Substitutions in a nanobody against a DUF3168 domain-containing protein

The target was a DUF3168 domain-containing protein from Sphingomonadaceae.

Target sequence: MTFEEDLRARVIAAPLAAQLAHWEGAPTVHWDDRPEGAGLPAIIFTVIDDAPDYDHDGRDNLIITQVQADTLAPHPALARSISDALGQLLEGAAEVNGRRFVQGLIELARTIPVVGVAGARSVYGRTLRLSIYHKE

Starting nanobody sequence: QLQLVESGGGLVQPGGSLRLSCEASGSLISLYPMAWYRQAPGKQRELVAWILQNGSTDYADSVKGRFTISRDNAKNTVYLQMNSLRPEDTAIYYCAAHRVTFEDRSDHWGKGTPVTVSS

All structures and binding outcomes here were predicted by computation, and none was measured.

1. Changing the binder's arginine 99 to leucine in CDR3 (numbering is sequential along each chain) raised predicted binding over the starting design. Neither side chain made a lasting contact with the target, so the contacts did not explain the gain. This design became the running best, and Leu99 was carried forward.

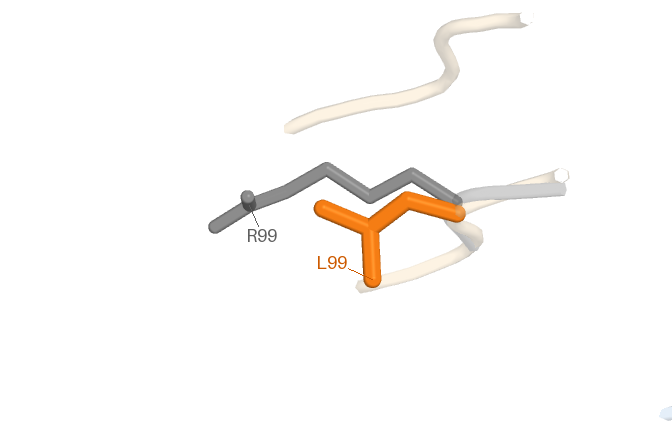
Arginine 99 to leucine, with the old side chain gray and the new one orange; target residues, blue in close-ups, are too distant to appear here. In every panel, a dashed line is a polar contact in that particular model; only those that persist from model to model count as bonds in the text.

2. Proline 33 to leucine in CDR1 was, by prediction, a neutral change. Pro33 had rested against target Tyr54 and made a backbone hydrogen bond to it. Leucine kept only the packing, while binder Gln53 gained a hydrogen bond to target Tyr133. The loss and gain may have balanced, and the running best stood.

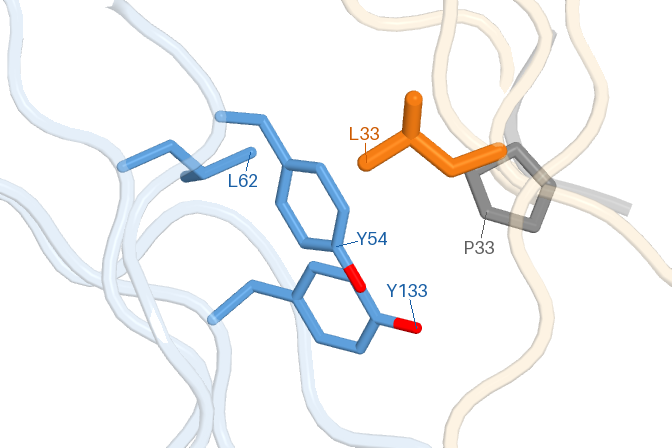
Proline 33 to leucine, with target Tyr54, Leu62 and Tyr133.

3. Aspartate 58 to glutamate in CDR2 was computed to be unfavorable for binding. Both side chains formed salt bridges with target Arg100 and Lys135. Position 58 no longer sat near the like charge of target Asp60, but binder Asp61 now did. The longer side chain may thus have relocated a repulsion without adding attraction. Asp58 stayed.

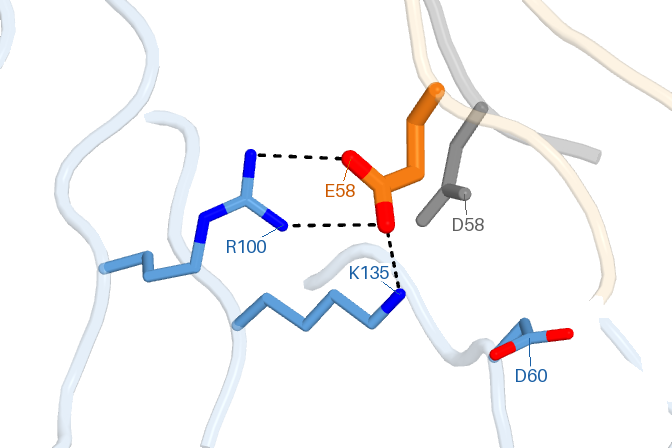
Aspartate 58 to glutamate, with target Asp60, Arg100 and Lys135.

4. For the threonine 101 to isoleucine design, altered in CDR3, predicted binding deteriorated sharply. Thr101 had made a backbone hydrogen bond to target Gln66 and lain against target Glu107. The new design could not be placed reliably on the target, so its contacts were unknown. A small polar side chain may suit these polar neighbors better than a bulkier one, and Thr101 was kept.

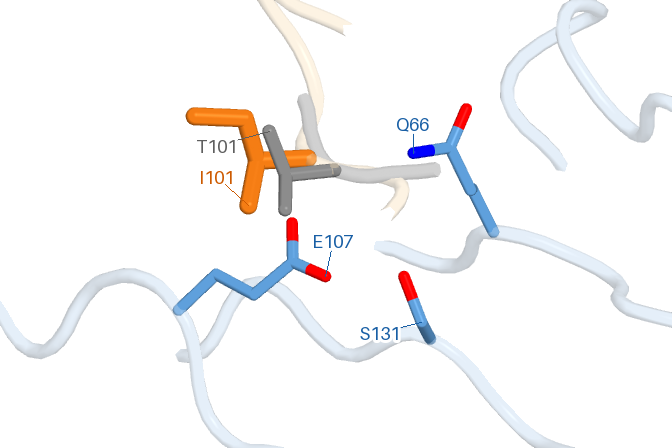
Threonine 101 to isoleucine, with target Gln66, Glu107 and Ser131.

5. With glutamine 53 to proline in CDR2, modelled affinity seemed far lower than that of the running best. Gln53 had hydrogen-bonded to target Gln103 and touched target Leu105, whereas the proline design gave no dependable bound structure. Proline lacks the side-chain amide and restricts the backbone, and either could have unsettled the loop. The substitution was dropped.

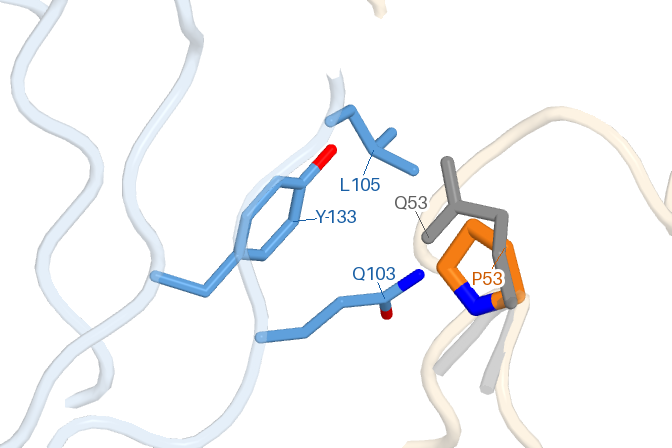
Glutamine 53 to proline, with target Gln103, Leu105 and Tyr133.

6. When the substitution was asparagine 54 to glycine in CDR2, predicted binding went down steeply. The backbone hydrogen bond to target Gln103 survived, but the packing against that residue disappeared, as did a hydrogen bond to the backbone of target Val102. A new hydrogen bond from binder Gln53 to target Tyr133 did not compensate. Lost packing or a more flexible loop was a plausible cause, and Asn54 remained.

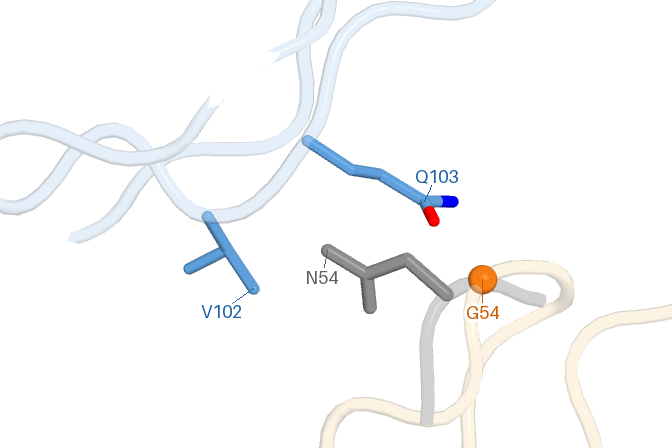
Asparagine 54 to glycine, with target Val102 and Gln103.

7. Leucine 52 to arginine in CDR2 amounted to a large predicted setback. Leu52 had nestled among target Leu62, Val102, Gln103 and Tyr133, a mostly hydrophobic patch. With arginine, no trustworthy arrangement of the complex emerged. Burying a charge costs its favorable interactions with water, which probably made arginine a poor match here. Leu52 was retained.

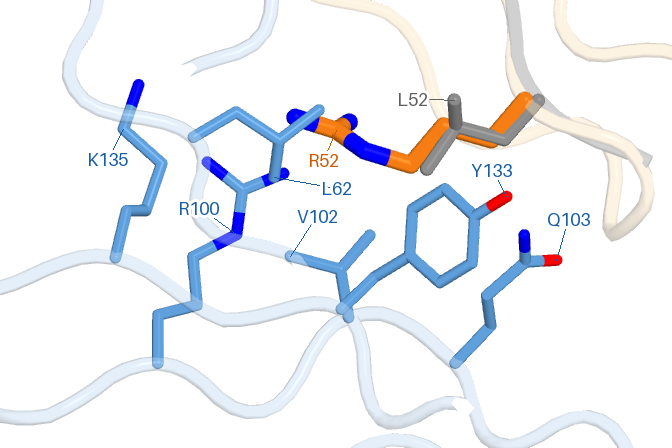
Leucine 52 to arginine, laid onto the earlier design's pose, with target Leu62, Val102, Gln103 and Tyr133 among the residues drawn.

8. Proline 33 to methionine in CDR1 was modelled as favorable for binding. Methionine gave up the backbone hydrogen bond to target Tyr54 but still packed against it, and also reached target Leu62. Elsewhere, binder Arg105 gained contact with target Pro52, binder Asp58 lost its salt bridge to target Arg100, and binder Val100 left target Ala51. Leucine at position 33 had not reached target Leu62, suggesting that methionine's longer, flexible chain mattered. This design, with Met33 and Leu99, became the running best.

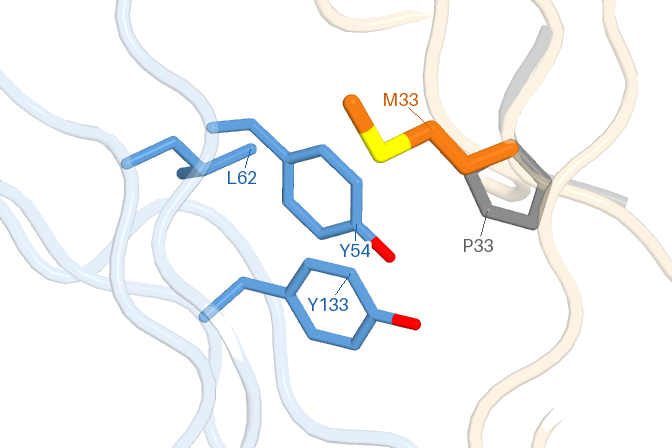
Proline 33 to methionine, with target Tyr54, Leu62 and Tyr133.

9. For the valine 100 to tyrosine design in CDR3, binding was expected to deteriorate. Val100 had touched only target Ile64. Tyrosine kept that contact, spread onto target Ala51, Pro52 and Gln66, and hydrogen-bonded to target Asp49. These additions did not explain the decline, a reminder that more contact need not mean a better design. Val100 stayed.

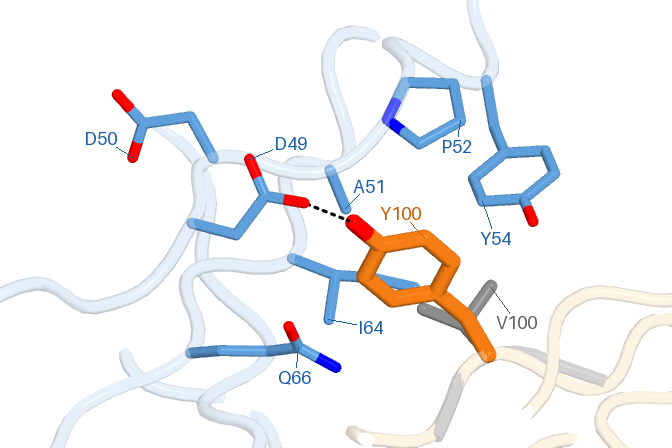
Valine 100 to tyrosine, with target residues including Asp49, Ala51, Pro52, Ile64 and Gln66.

10. With histidine 98 to phenylalanine in CDR3, computed affinity appeared lower than that of the running best. Both rings lay against target Tyr54, and binder Val100 now touched it too. No lost contact accounted for the result, though histidine's smaller, polar ring may have fitted its surroundings better. His98 was kept.

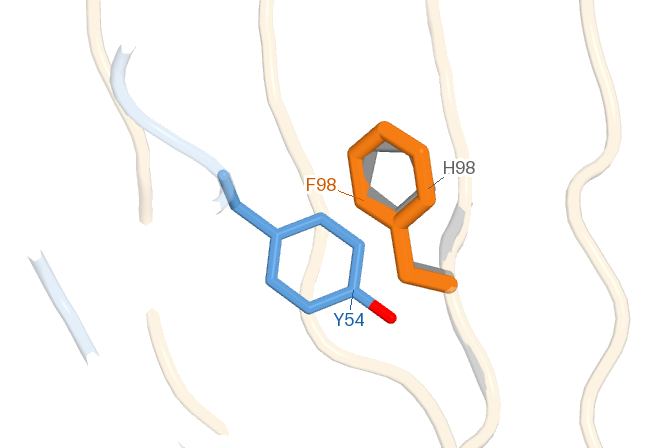
Histidine 98 to phenylalanine, with target Tyr54.

11. Changing serine 56 to tryptophan in CDR2 sent predicted binding far down. Serine had only grazed target Val102, while tryptophan pressed against both Val102 and Lys135 of the target. The large ring may have crowded this lysine, the salt-bridge partner of binder Asp58, although the contacts showed no such bridge breaking. Ser56 remained.

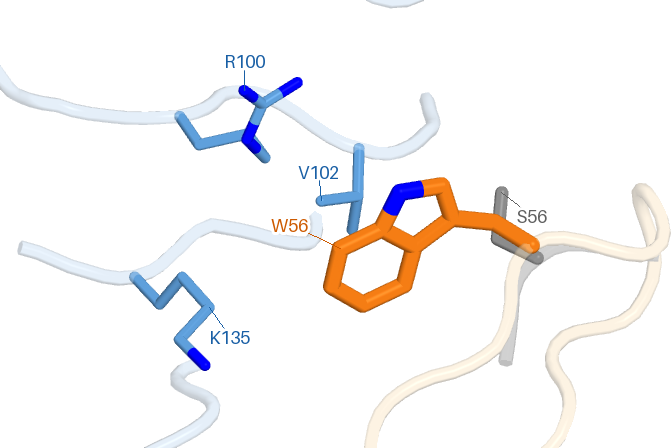
Serine 56 to tryptophan, with target Arg100, Val102 and Lys135.

12. The prediction for tryptophan 50 to leucine in CDR2 was a setback. Trp50 had hydrogen-bonded to target His56 and packed against target Leu62. Leucine preserved the packing but could not supply the hydrogen bond, and binder Met33 also lost touch with target Leu62. Tryptophan seemed to provide both a polar link and support for nearby packing, and it was retained.

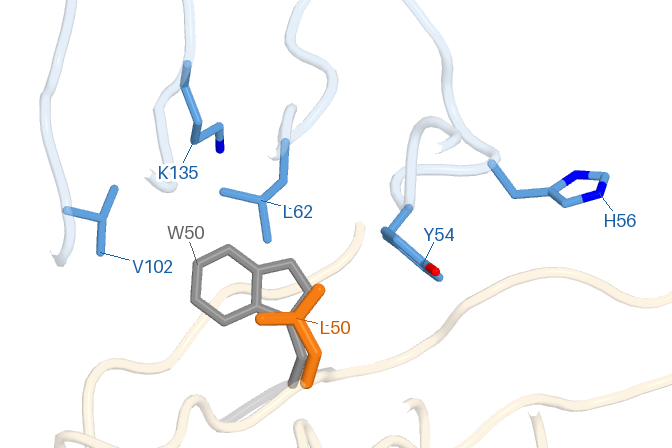
Tryptophan 50 to leucine, with target Tyr54, His56, Leu62, Val102 and Lys135.

13. Asparagine 54 to leucine in CDR2 had essentially no effect on modelled binding. Leucine lost the hydrogen bond to the backbone of target Val102, kept the backbone hydrogen bond and packing with target Gln103, and reached target Leu105. Binder Gln53 also gained a hydrogen bond to target Tyr133, and binder Phe102 met target Val67. Set beside the glycine design, this suggested that a side chain able to pack mattered more than the amide itself. The running best kept Asn54.

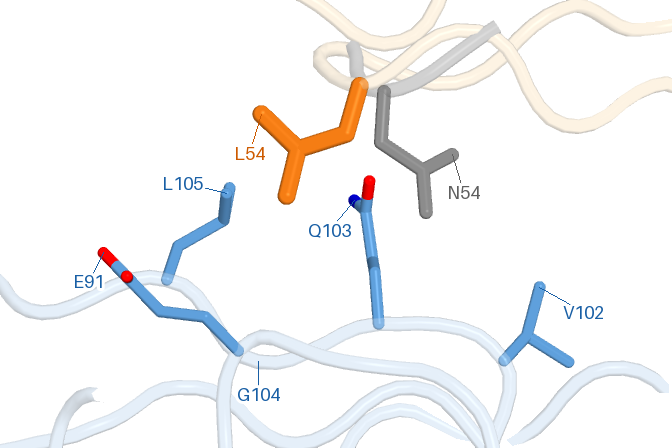
Asparagine 54 to leucine, with target Glu91, Val102, Gln103, Gly104 and Leu105.

14. For the phenylalanine 102 to tryptophan design in CDR3, computed binding deteriorated. Phe102 had sat among target Ile48, Gln66, Glu107, Arg129 and Leu130, with a backbone hydrogen bond to Glu107. Tryptophan kept most of this and added target Val67 and Gln68, but traded packing on Leu130 for a hydrogen bond to its backbone. Binder Gln53 also bonded to target Tyr133. The contacts offered no clear cause, though the site may fit the smaller ring more comfortably. Phe102 stayed.

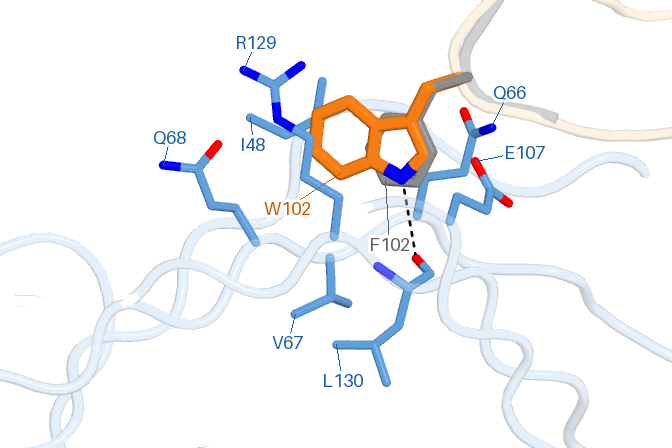
Phenylalanine 102 to tryptophan, with target Ile48, Gln66, Val67, Gln68, Glu107, Arg129 and Leu130.

15. With threonine 101 to tyrosine in CDR3, predicted affinity seemed lower than that of the running best. Tyrosine still leaned on target Glu107 and now hydrogen-bonded to its backbone, while the backbone bond to target Gln66 passed to binder Phe102. That phenylalanine gained target Leu108 but lost its packing against target Ile48, Gln66 and Leu130. Extra bulk at position 101 apparently displaced its neighbor, so Thr101 was kept.

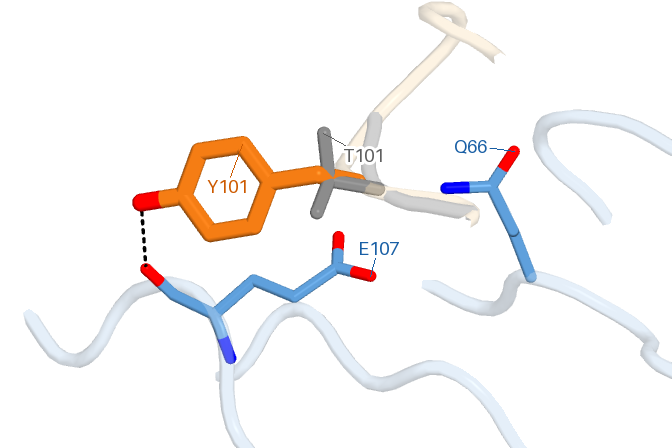
Threonine 101 to tyrosine, with target Gln66 and Glu107.

16. Changing leucine 52 to aspartate in CDR2 made predicted binding fall sharply. In the running best, Leu52 lay against target Val102, Gln103 and Tyr133, but the placement of the aspartate design was too uncertain to interpret. Since both charges had now fared badly here, the patch probably favored a nonpolar partner. The substitution was discarded.

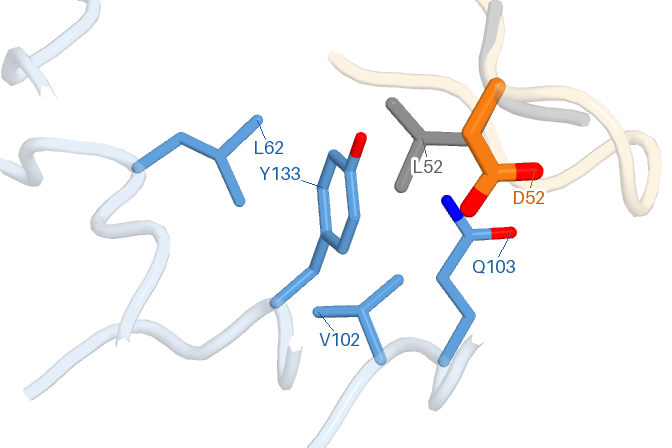
Leucine 52 to aspartate, laid onto the earlier design's pose, with target Leu62, Val102, Gln103 and Tyr133.

The best design overall was design 8, which combined arginine 99 to leucine with proline 33 to methionine. It was predicted to bind far better than the starting nanobody, with moderate confidence in the modelled interface.

Final sequence: QLQLVESGGGLVQPGGSLRLSCEASGSLISLYMMAWYRQAPGKQRELVAWILQNGSTDYADSVKGRFTISRDNAKNTVYLQMNSLRPEDTAIYYCAAHLVTFEDRSDHWGKGTPVTVSS

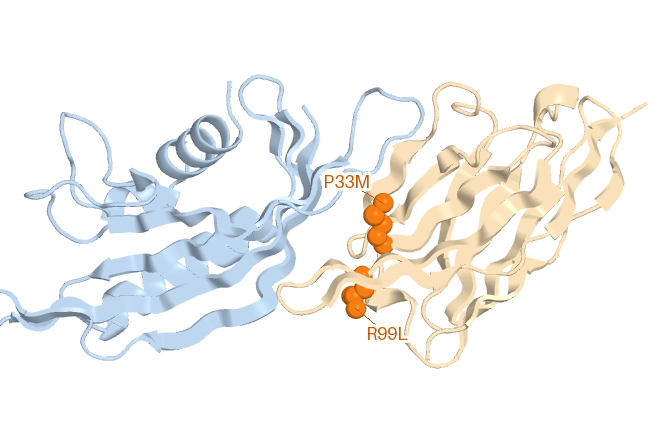
The whole final complex, with the target pale blue, the binder pale orange, and binder Met33 and Leu99 as orange spheres.

Against this target, the predictions favored hydrophobic side chains facing target Tyr54, Leu62, Val102 and Tyr133: a long, flexible methionine at binder position 33, a tryptophan able to hydrogen-bond at 50, and an uncharged leucine at 52. Beside target Gln103, they favored glutamine at binder position 53 and a side chain that could pack, asparagine or leucine, at 54. The short acid of binder Asp58 suited target Lys135.

In the binder's CDR3, they favored Phe102 seated on the target's strands, with compact Val100 and Thr101 beside it and His98 against target Tyr54. Leucine was preferred to arginine at 99 despite having no stable target contact. Binder Arg105 paired with target Asp49, though it was never varied. The predictions argued against charge at binder position 52, proline at 53, glycine at 54, leucine at 50, and the larger side chains tried at 56, 58, 98, 100, 101 and 102, even where these added contacts.